The binder covers a patch made mostly of loops on a bacterial HAD family hydrolase. A short hydrophobic stretch of proline, alanine, valine and phenylalanine lies among acidic and polar residues. The binder is a nanobody of 125 residues, numbered sequentially along its chain. Every verdict on binding comes from a prediction, so structures and outcomes alike are computed, not measured.

Target: MSNKKIYAFDVDDTLEISKGPVPVGELRRLRLEGHVVGLCGNWAVFTNAVPGWENLVSFLGPVGTSKEEFLRQIKKYCKANEYILVGNDPAVFGGSNDRGAASAAGWRFIQEQNFANGER

Starting binder: QVQLVESGGGSVQAGGSLRLSCAASGSTSRINAMGWFRQAPGKEREGVAALYTRNGRLYYADSVKGRFTVSLDNAKNTVYLQMNSLKPEDTALYYCAAYVLVYEDGRVTGSPIYWGQGTQVTVSA

This is the structural model for those sequences.
């Protein structure tokens, strides 16, 4: 797998099951293409709403840490050609700062609508 | 360009209510979220409430949950903040904010925040 990537997805306002534009089927498609897929956000909403979720994601978090620290740990222990966070932008008050967390952890950020429109 | 005009501030006794309004004009179709911030004298500006315009998801500061309600009238491009059970600690200059998406070639490339001038809320004991 010379082009393996790791994708982390925010849940709320990013995935369709939580009012975002990204269908769950895209996570499956990425895995079929040889990429690693996980969640960086409100993962309990995903695991409650998606039958068979354990076949769609390889990691989920954060738990007890910031998004930034969680992403740093994934990058430290999981090797890939590229590390991508798909999430919301801008950071609306009360929402997480996905772009900032990705930047601080050395991950590429893709805004959720841009991903839905084909950006990879 | 988006311009924001707040109204509805004033003075009220503790336990009272006020309703703030913020009318948006200009390039309003690109507004992604609207919200309210406040700043008391000698304190940092803090978030109060926000609303995503696309899906209606709401955010509130813990200090105002159950007392304040944010809502949007899309036809008028106006966001409201209904403030009930007001406390002296709610005394502040209240600012409207709008989060606006910028597109290039169909791609989101930025999201500047636009601010109103503020409206004063004063709650006496």
């Amino acid at each position: 797998m010379s082009n393996k990537k790791i994708y982390a997805f925010d849940v709320d306002d990013t995935l369709e099951i939580s009012k975002g534009p990204v269908p769950v089927g895209e996570l499956r498609r990425l895995r079929l293409e040889g990429h690693v897929v996980g969640l960086c956000g409100n993962w309990a909403v995903f695991t409650n709403a998606v039958p068979g979720w354990e076949n769609l994601v390889s990691f989920l978090g954060p738990v007890g840490t910031s998004k930034e620290e969680f992403l740093r740990q994934i990058k430290k222990y999981c090797k890939a050609n590229e590390y991508i966070l798909v999430g919301n932008d801008p950071a609306v008050f009360g929402g997480s700062n996905d772009r900032g967390a990705a930047s601080a952890a050395g991950w590429r950020f893709i805004q959720e609508q841009n991903f839905a429109n084909g950006e990879r | 360009q988006v311009q924001l005009v707040e109204s509805g501030g004033g003075s009220v006794q503790a336990g009272g209510s006020l309703r703030l309004s913020c009318a948006a004009s200009g390039s309003t179709s690109r507004i992604n979220a609207m919200g309210w911030f406040r700043q008391a004298p000698g304190k940092e500006r803090e978030g109060v409430a926000a609303l995503y315009t696309r899906n209606g998801r709401l955010y509130y500061a813990d200090s105002v949950k159950g007392r304040f309600t944010v809502s949007l009238d899309n036809a008028k491009n106006t966001v409201y903040l209904q403030m009930n059970s007001l406390k002296p600690e709610d005394t502040a200059l209240y600012y409207c904010a709008a989060y606006v998406l910028v597109y290039e070639d169909g791609r989101v490339t930025g999201s500047p925040i636009y601010w109103g001038q503020g409206t004063q809320v004063t709650v006496s004991a």

Each trial is compared with the baseline, the best design so far. All substitutions are in the binder.

Problem 1. In CDR3, Tyr99 rests on the target's Pro90 and Val92 and hydrogen-bonds to its Phe93 backbone. After p.Tyr99Ile, does predicted binding go down?

Solution. Yes, sharply, and the baseline stays. No reliable pose emerges. Isoleucine is hydrophobic but shorter and branched, so it probably cannot replace the flat ring.

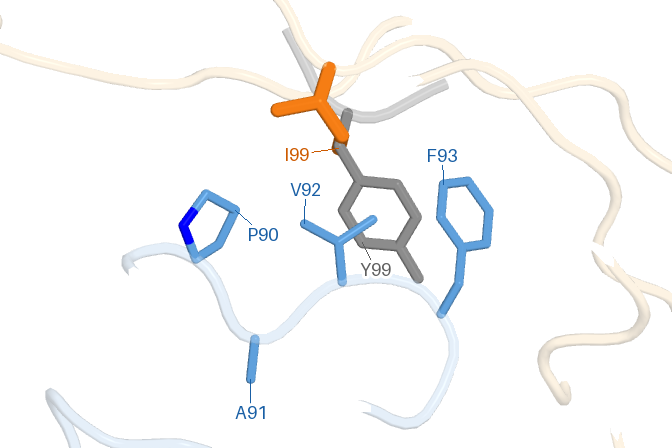
The p.Tyr99Ile substitution beside target Pro90 to Phe93, with the old side chain gray, the new one orange and target residues blue. Here and below, any dashes link polar atoms that lie close in one sampled model; the text follows the consensus of the predictions, so the two can differ.

Problem 2. In CDR3, Arg107 forms a salt bridge with target Glu119, and Ser111 touches target Pro90. Can we order p.Arg107Lys + p.Ser111Leu without worrying about binding?

Solution. No, predicted binding drops steeply, and both are discarded. The complex cannot be modelled with confidence. Lysine might bridge less well, or leucine might crowd the loop; this trial cannot say which.

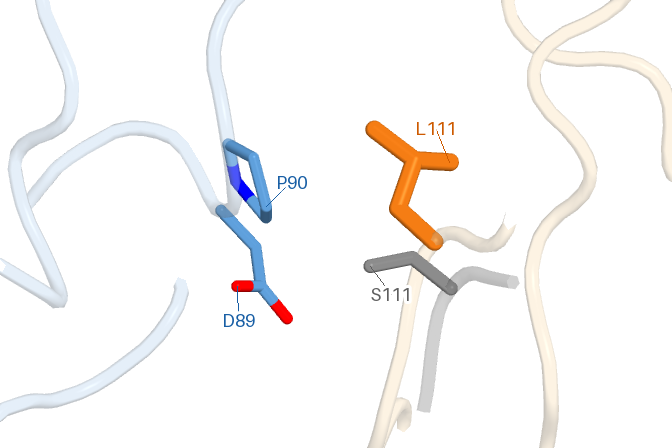
The p.Ser111Leu substitution beside target Asp89 and Pro90.

Problem 3. Arg54 in CDR2 hydrogen-bonds to the target's Asp13 backbone and pairs with its Glu112. Is the binder improved by p.Arg54His?

Solution. It appears not; predicted binding is far worse, so arginine stays. The variant has no dependable pose. Histidine, shorter and mostly neutral, may lack the reach and charge for this acidic neighbourhood.

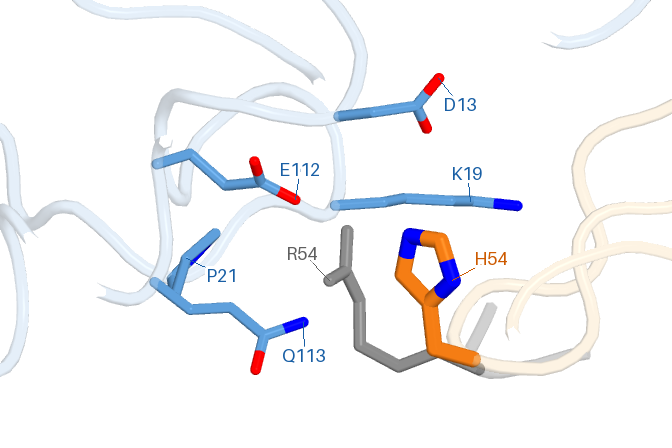
The p.Arg54His variant laid onto the earlier pose, near target Asp13, Glu112 and Gln113.

Problem 4. Arg57 in CDR2 lies against target Asp12 and Asp13, forms a salt bridge with Asp13, and hydrogen-bonds to both side chain and backbone of Ser18. Does p.Arg57Lys gain or lose affinity?

Solution. It loses predicted affinity and is set aside. Its pose is uncertain. Lysine keeps the charge, which suggests that arginine's broad guanidinium group, able to serve several partners at once, also matters.

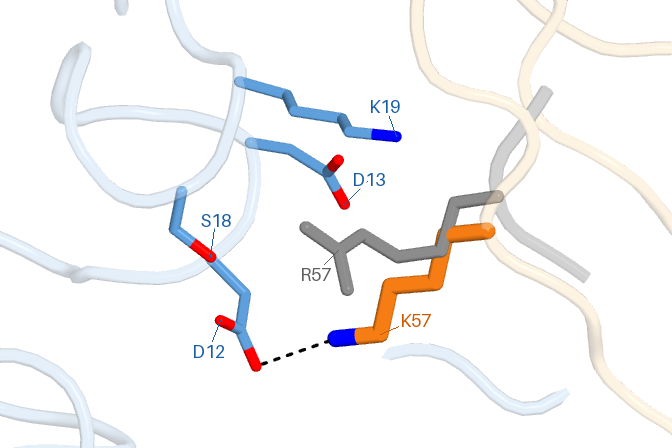
The p.Arg57Lys substitution beside target Asp12, Asp13 and Ser18.

Problem 5. Return to the binder's Tyr99, lying across target Pro90 and Val92 and bonded to the Phe93 backbone. Does binding fall after p.Tyr99Thr?

Solution. Yes, the predicted fall is large, and tyrosine stays. No trustworthy pose is found. Threonine has a hydroxyl but, like isoleucine, probably covers too little of the loop.

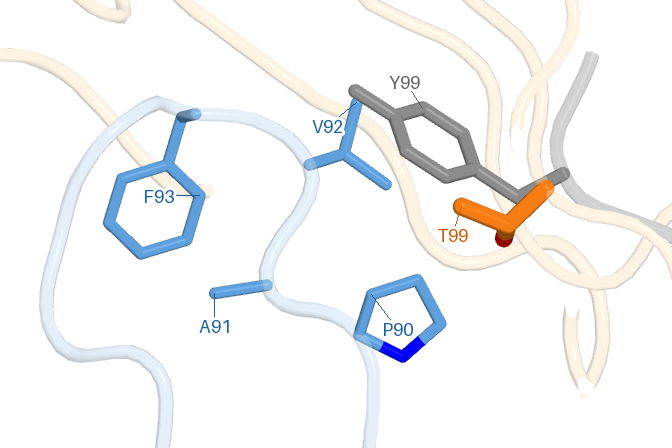
The p.Tyr99Thr substitution beside target Pro90, Val92 and Phe93.

Problem 6. In CDR2, Ala50 touches target Phe93, while Tyr59 hydrogen-bonds to target Asp13 and lies along Val92 to Gly95. Can we order p.Ala50Ser + p.Tyr59His without fear of losing binding?

Solution. Yes, binding is predicted to improve, and the pair enters the baseline. Ser50 keeps the Phe93 contact and adds a hydrogen bond to its backbone. His59 gives up Asp13, sits on Phe93 and Gly94, and bonds to the Gly94 backbone. The binder's Ser111 also gains packing and a hydrogen bond with target Asp89. Satisfying exposed backbone groups may explain the gain, though neither substitution can be credited alone.

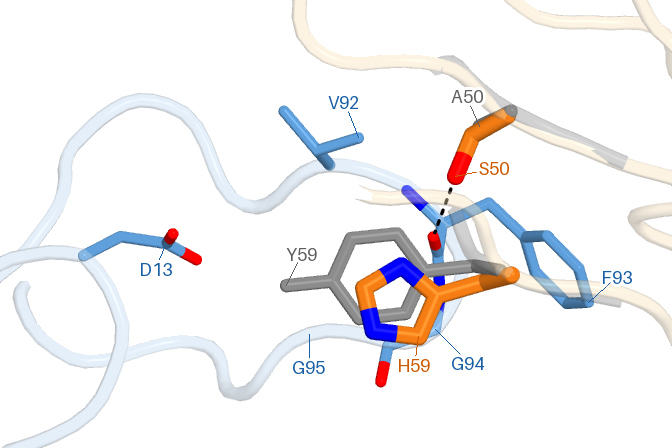
The p.Ala50Ser + p.Tyr59His substitutions beside target Asp13 and Val92 to Gly95.

Problem 7. Tyr52 in CDR2 sits against target Asp13 and Val92. Does p.Tyr52Trp improve the binder?

Solution. It appears not; predicted binding worsens greatly, and the baseline stands. With no credible pose to inspect, we can only infer that the larger double ring fits poorly between two target loops.

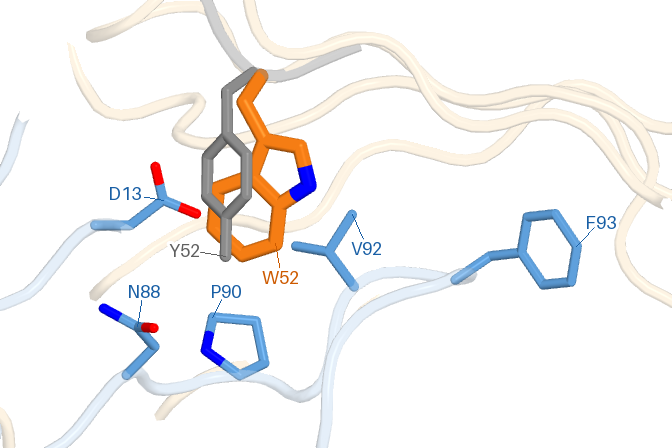
The p.Tyr52Trp variant laid onto the earlier pose, near target Asp13, Pro90 and Val92.

Problem 8. Ala33 in CDR1 touches target Val92. Does p.Ala33Ser gain or lose affinity against the baseline?

Solution. It gains predicted affinity and becomes the baseline. Ser33 contacts target Ala91 and hydrogen-bonds to the Val92 backbone. The binder's Phe37 and Ser50 now meet Val92, and Tyr52 shifts from Val92 to Ala91. His59 and Tyr99 lose their bonds to the target backbone, so hydrogen bonds are traded as well as added. The small hydroxyl probably helps seat the loop more snugly.

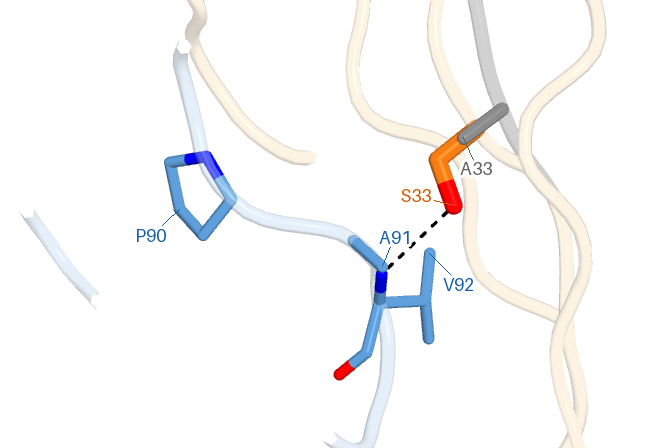
The p.Ala33Ser substitution beside target Pro90, Ala91 and Val92.

Problem 9. The binder's Ser50 touches target Val92 and Phe93 and bonds to the Phe93 backbone; its Arg54 now leans on target Gln113. After p.Ser50Ala + p.Arg54Ser, does binding go down?

Solution. Yes, the prediction is far weaker, and neither is kept. No firm pose results. Alanine cannot make the hydroxyl's bond, and serine lacks arginine's reach. The starting design docks with Ala50, which casts suspicion on position 54 without isolating it.

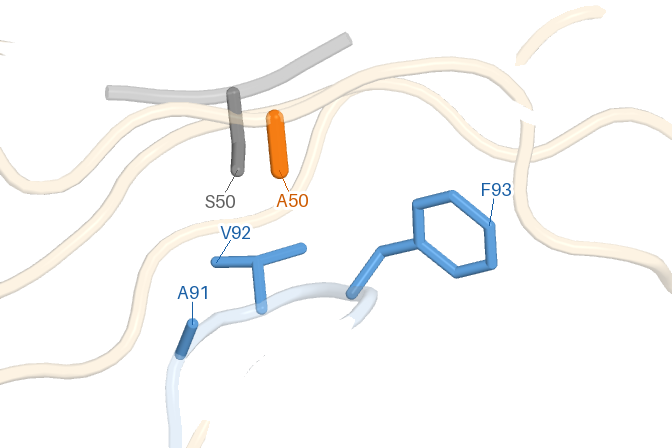
The p.Ser50Ala substitution beside target Ala91, Val92 and Phe93.

Problem 10. The binder's Arg57 engages target Asp12, Asp13 and Ser18, while Ala98 in CDR3 only grazes target Val92. Is p.Arg57Asp + p.Ala98Ile safe to order?

Solution. No, a large loss of binding is predicted, and the pair is dropped. The pose is unresolved. An aspartate facing two target aspartates is likely repelled, although the bulkier Ile98 may contribute too.

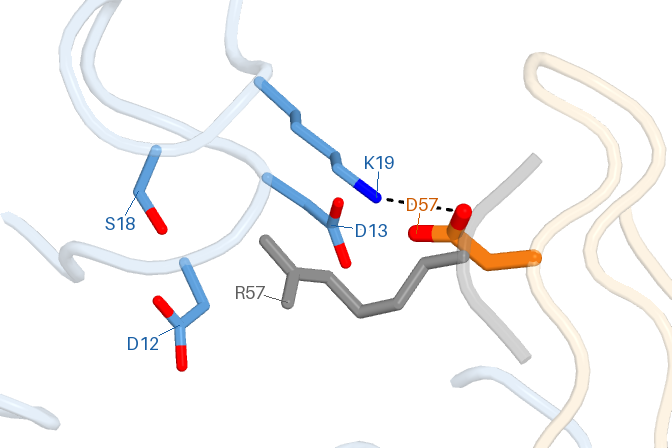
The p.Arg57Asp substitution beside target Asp12, Asp13 and Ser18.

Problem 11. Gly35 in CDR1 just brushes target Val92. The binder's Tyr52 contacts target Asp13 and Ala91 and now bonds to the Asp89 backbone. Is the design improved by p.Gly35Thr + p.Tyr52Leu?

Solution. It appears not; predicted binding worsens, and the baseline holds. Thr35 skims target Ala91 and Phe93, while Leu52 touches Asp13 and Val92 but makes no bond to Asp89. The binder's Ser33 moves its backbone partner from Val92 to Ala91, and its Phe37 slides from Val92 to Phe93. Either substitution could be nudging the loop into a less favorable seat.

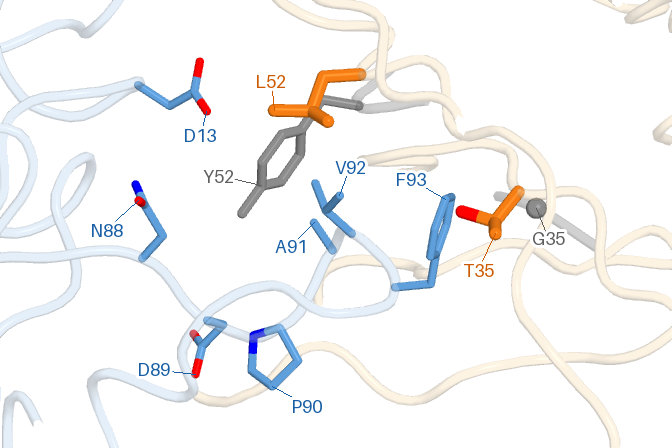
The p.Gly35Thr + p.Tyr52Leu substitutions beside target Asp13 and Asn88 to Phe93.

Problem 12. Asn32 in CDR1 makes only glancing contact with target Asp89 and Pro90. Does p.Asn32Gln gain or lose affinity?

Solution. It loses affinity in the prediction, so asparagine remains. Yet Gln32 adds a hydrogen bond to the target's Pro90 backbone. The contacts do not explain this loss.

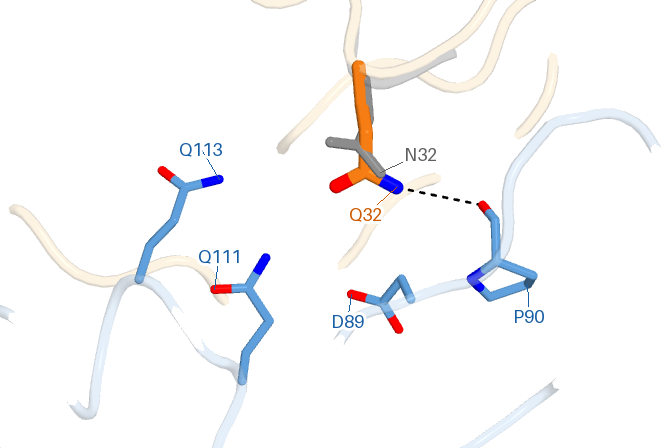
The p.Asn32Gln substitution beside target Asp89 and Pro90.

Problem 13. Consider again the binder's Arg57, which links target Asp12, Asp13 and Ser18. Does p.Arg57His lower binding?

Solution. Yes, predicted binding goes down, and arginine is retained. His57 still touches and hydrogen-bonds to Asp13, but the salt bridge and the Asp12 and Ser18 contacts vanish. The short ring apparently serves only one of three partners.

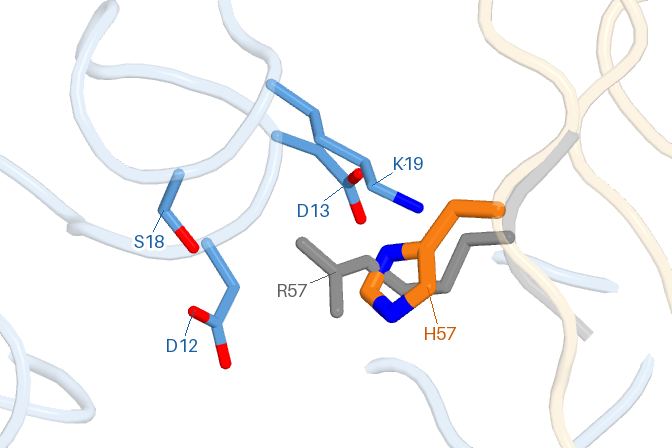
The p.Arg57His substitution beside target Asp12, Asp13 and Ser18.

Problem 14. Asn55 in CDR2 hydrogen-bonds to target Asp13 and the Lys19 backbone, also resting on Lys19. Tyr103 in CDR3 bonds to target Gln113. Can we order p.Asn55Tyr + p.Tyr103His without worry?

Solution. No, predicted binding drops heavily, and both are rejected. Tyr55 touches target Asp13, Pro21 and Glu112 and bonds to Glu112, but loses both of asparagine's hydrogen bonds. His103 finds no stable partner. The new contacts apparently do not repay the lost ones, though the blame cannot be divided.

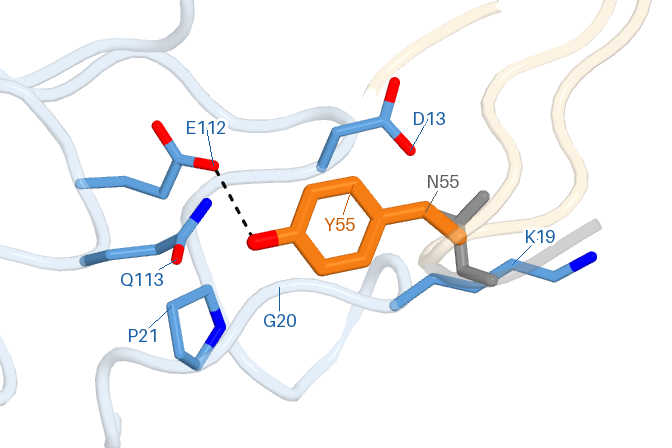
The p.Asn55Tyr substitution beside target Asp13, Lys19, Pro21 and Glu112.

Problem 15. The binder's Gly35 lightly touches target Val92, and its Arg54 rests on target Gln113. Is the binder improved by p.Gly35Ser + p.Arg54Tyr?

Solution. It appears not; predicted binding is much weaker, and the baseline is unchanged. No convincing pose emerges. Tyrosine, like histidine and serine, removes positive charge near acidic residues, but a side chain at position 35 could also crowd the loop.

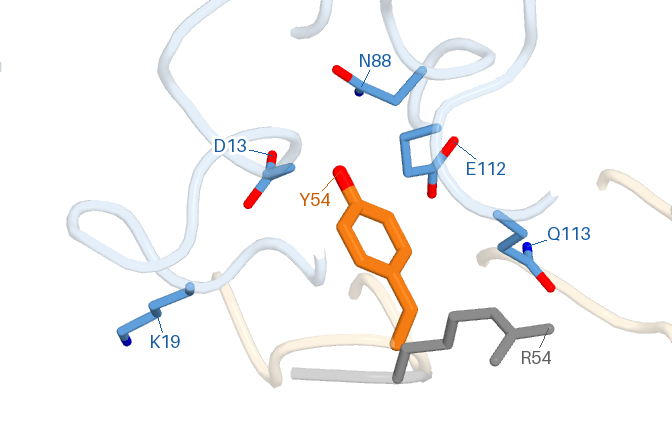
The p.Arg54Tyr variant laid onto the earlier pose, near target Asp13, Glu112 and Gln113.

Problem 16. The binder's Tyr99 now covers target Pro90, Ala91 and Val92. Does p.Tyr99Trp gain or lose affinity?

Solution. It loses a great deal of predicted affinity and is discarded. The model settles on no reliable pose. Since smaller residues also fare badly, this site probably needs tyrosine's particular size and shape.

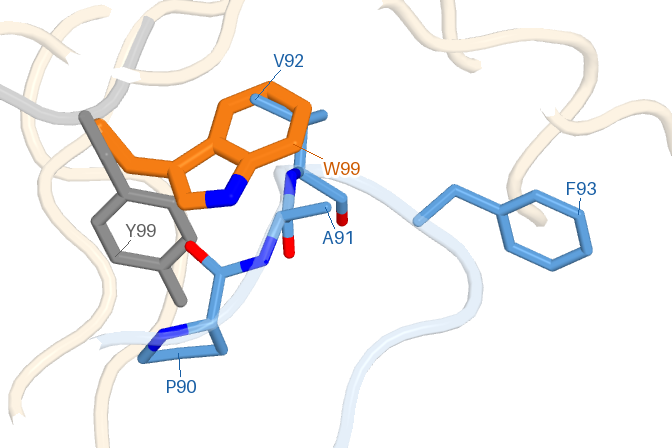
The p.Tyr99Trp variant laid onto the earlier pose, beside target Pro90 to Phe93.

Problem 17. The binder's Arg57 holds target Asp12, Asp13 and Ser18, while Leu101 in CDR3 hardly meets target Asp89, Gln111 and Gln113. After p.Arg57Tyr + p.Leu101Arg, does binding go down?

Solution. Yes, by a wide predicted margin, so neither carries forward. Tyr57 keeps only Asp12, and Arg101 forms a salt bridge with target Glu112. The binder's Asn55 and Tyr103 lose their bonds to the Lys19 backbone and Gln113. Losing Arg57's network is a plausible cause, though Arg101 is untested alone.

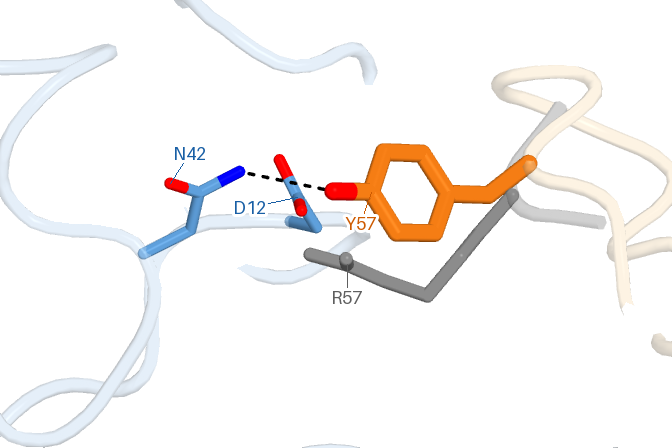
The p.Arg57Tyr substitution near target Asp12 and Asn42, with the old binder laid onto the new pose.

Problem 18. The binder's Ser50 contacts target Val92 and Phe93, and its Tyr52 contacts Asp13 and Ala91; they bond to the Phe93 and Asp89 backbones respectively. Can we safely order p.Ser50Asp + p.Tyr52Glu?

Solution. No, binding is expected to fall sharply, and the baseline stays. No dependable pose is obtained. Two carboxylates probably suit neither the hydrophobic loop nor the nearby target aspartates.

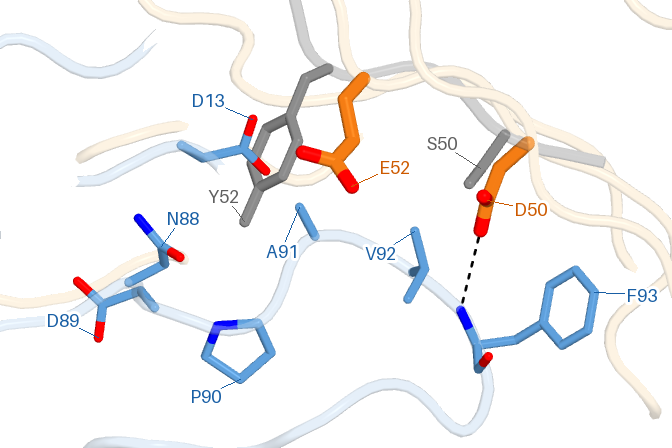
The p.Ser50Asp + p.Tyr52Glu substitutions beside target Asp13 and Asn88 to Phe93.

The best design overall comes from trial 8 and carries p.Ala33Ser + p.Ala50Ser + p.Tyr59His. It has a confidently modelled interface and is predicted to bind far better than the start.

Final binder: QVQLVESGGGSVQAGGSLRLSCAASGSTSRINSMGWFRQAPGKEREGVASLYTRNGRLHYADSVKGRFTVSLDNAKNTVYLQMNSLKPEDTALYYCAAYVLVYEDGRVTGSPIYWGQGTQVTVSA

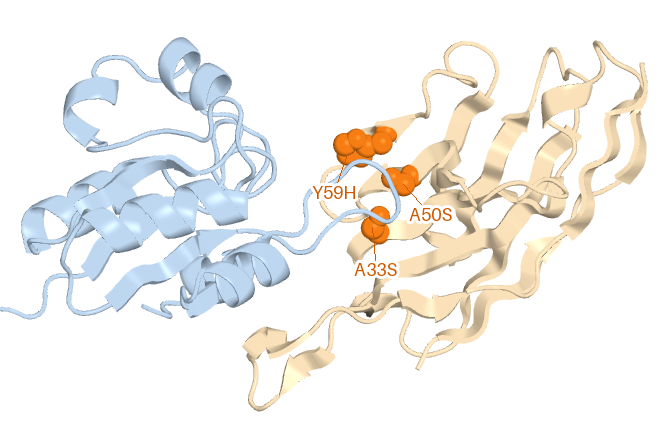
The whole final complex, with the target pale blue, the binder pale orange and side chains that differ from the start as orange spheres.

What does this target want? Along its Pro90 to Gly94 loop, the predictions favor close packing combined with small polar groups that reach the backbone. Binder Ser33 supplies such a bond, as does Ser50, which is supported only together with His59. Tyrosines at 52 and 99 provide rings of a suitable size, with framework Phe37 also meeting target Val92.

At the target's Asp12, Asp13, Ser18 and Lys19, the predictions favor binder Arg57, which even lysine does not replace, with Asn55 alongside. They also favor keeping Arg54 near target Gln113. The binder's Tyr103, Arg107 and Val108 hold target Gln113, Glu119, and Gln111 with Asn114, although their individual worth is untested.

The predictions argue against resizing the tyrosines at 52 and 99, replacing the CDR2 arginines, and placing acidic side chains opposite the target's aspartates. They also warn against trusting a new hydrogen bond or salt bridge by itself, since several variants gain one and are still predicted to bind less well.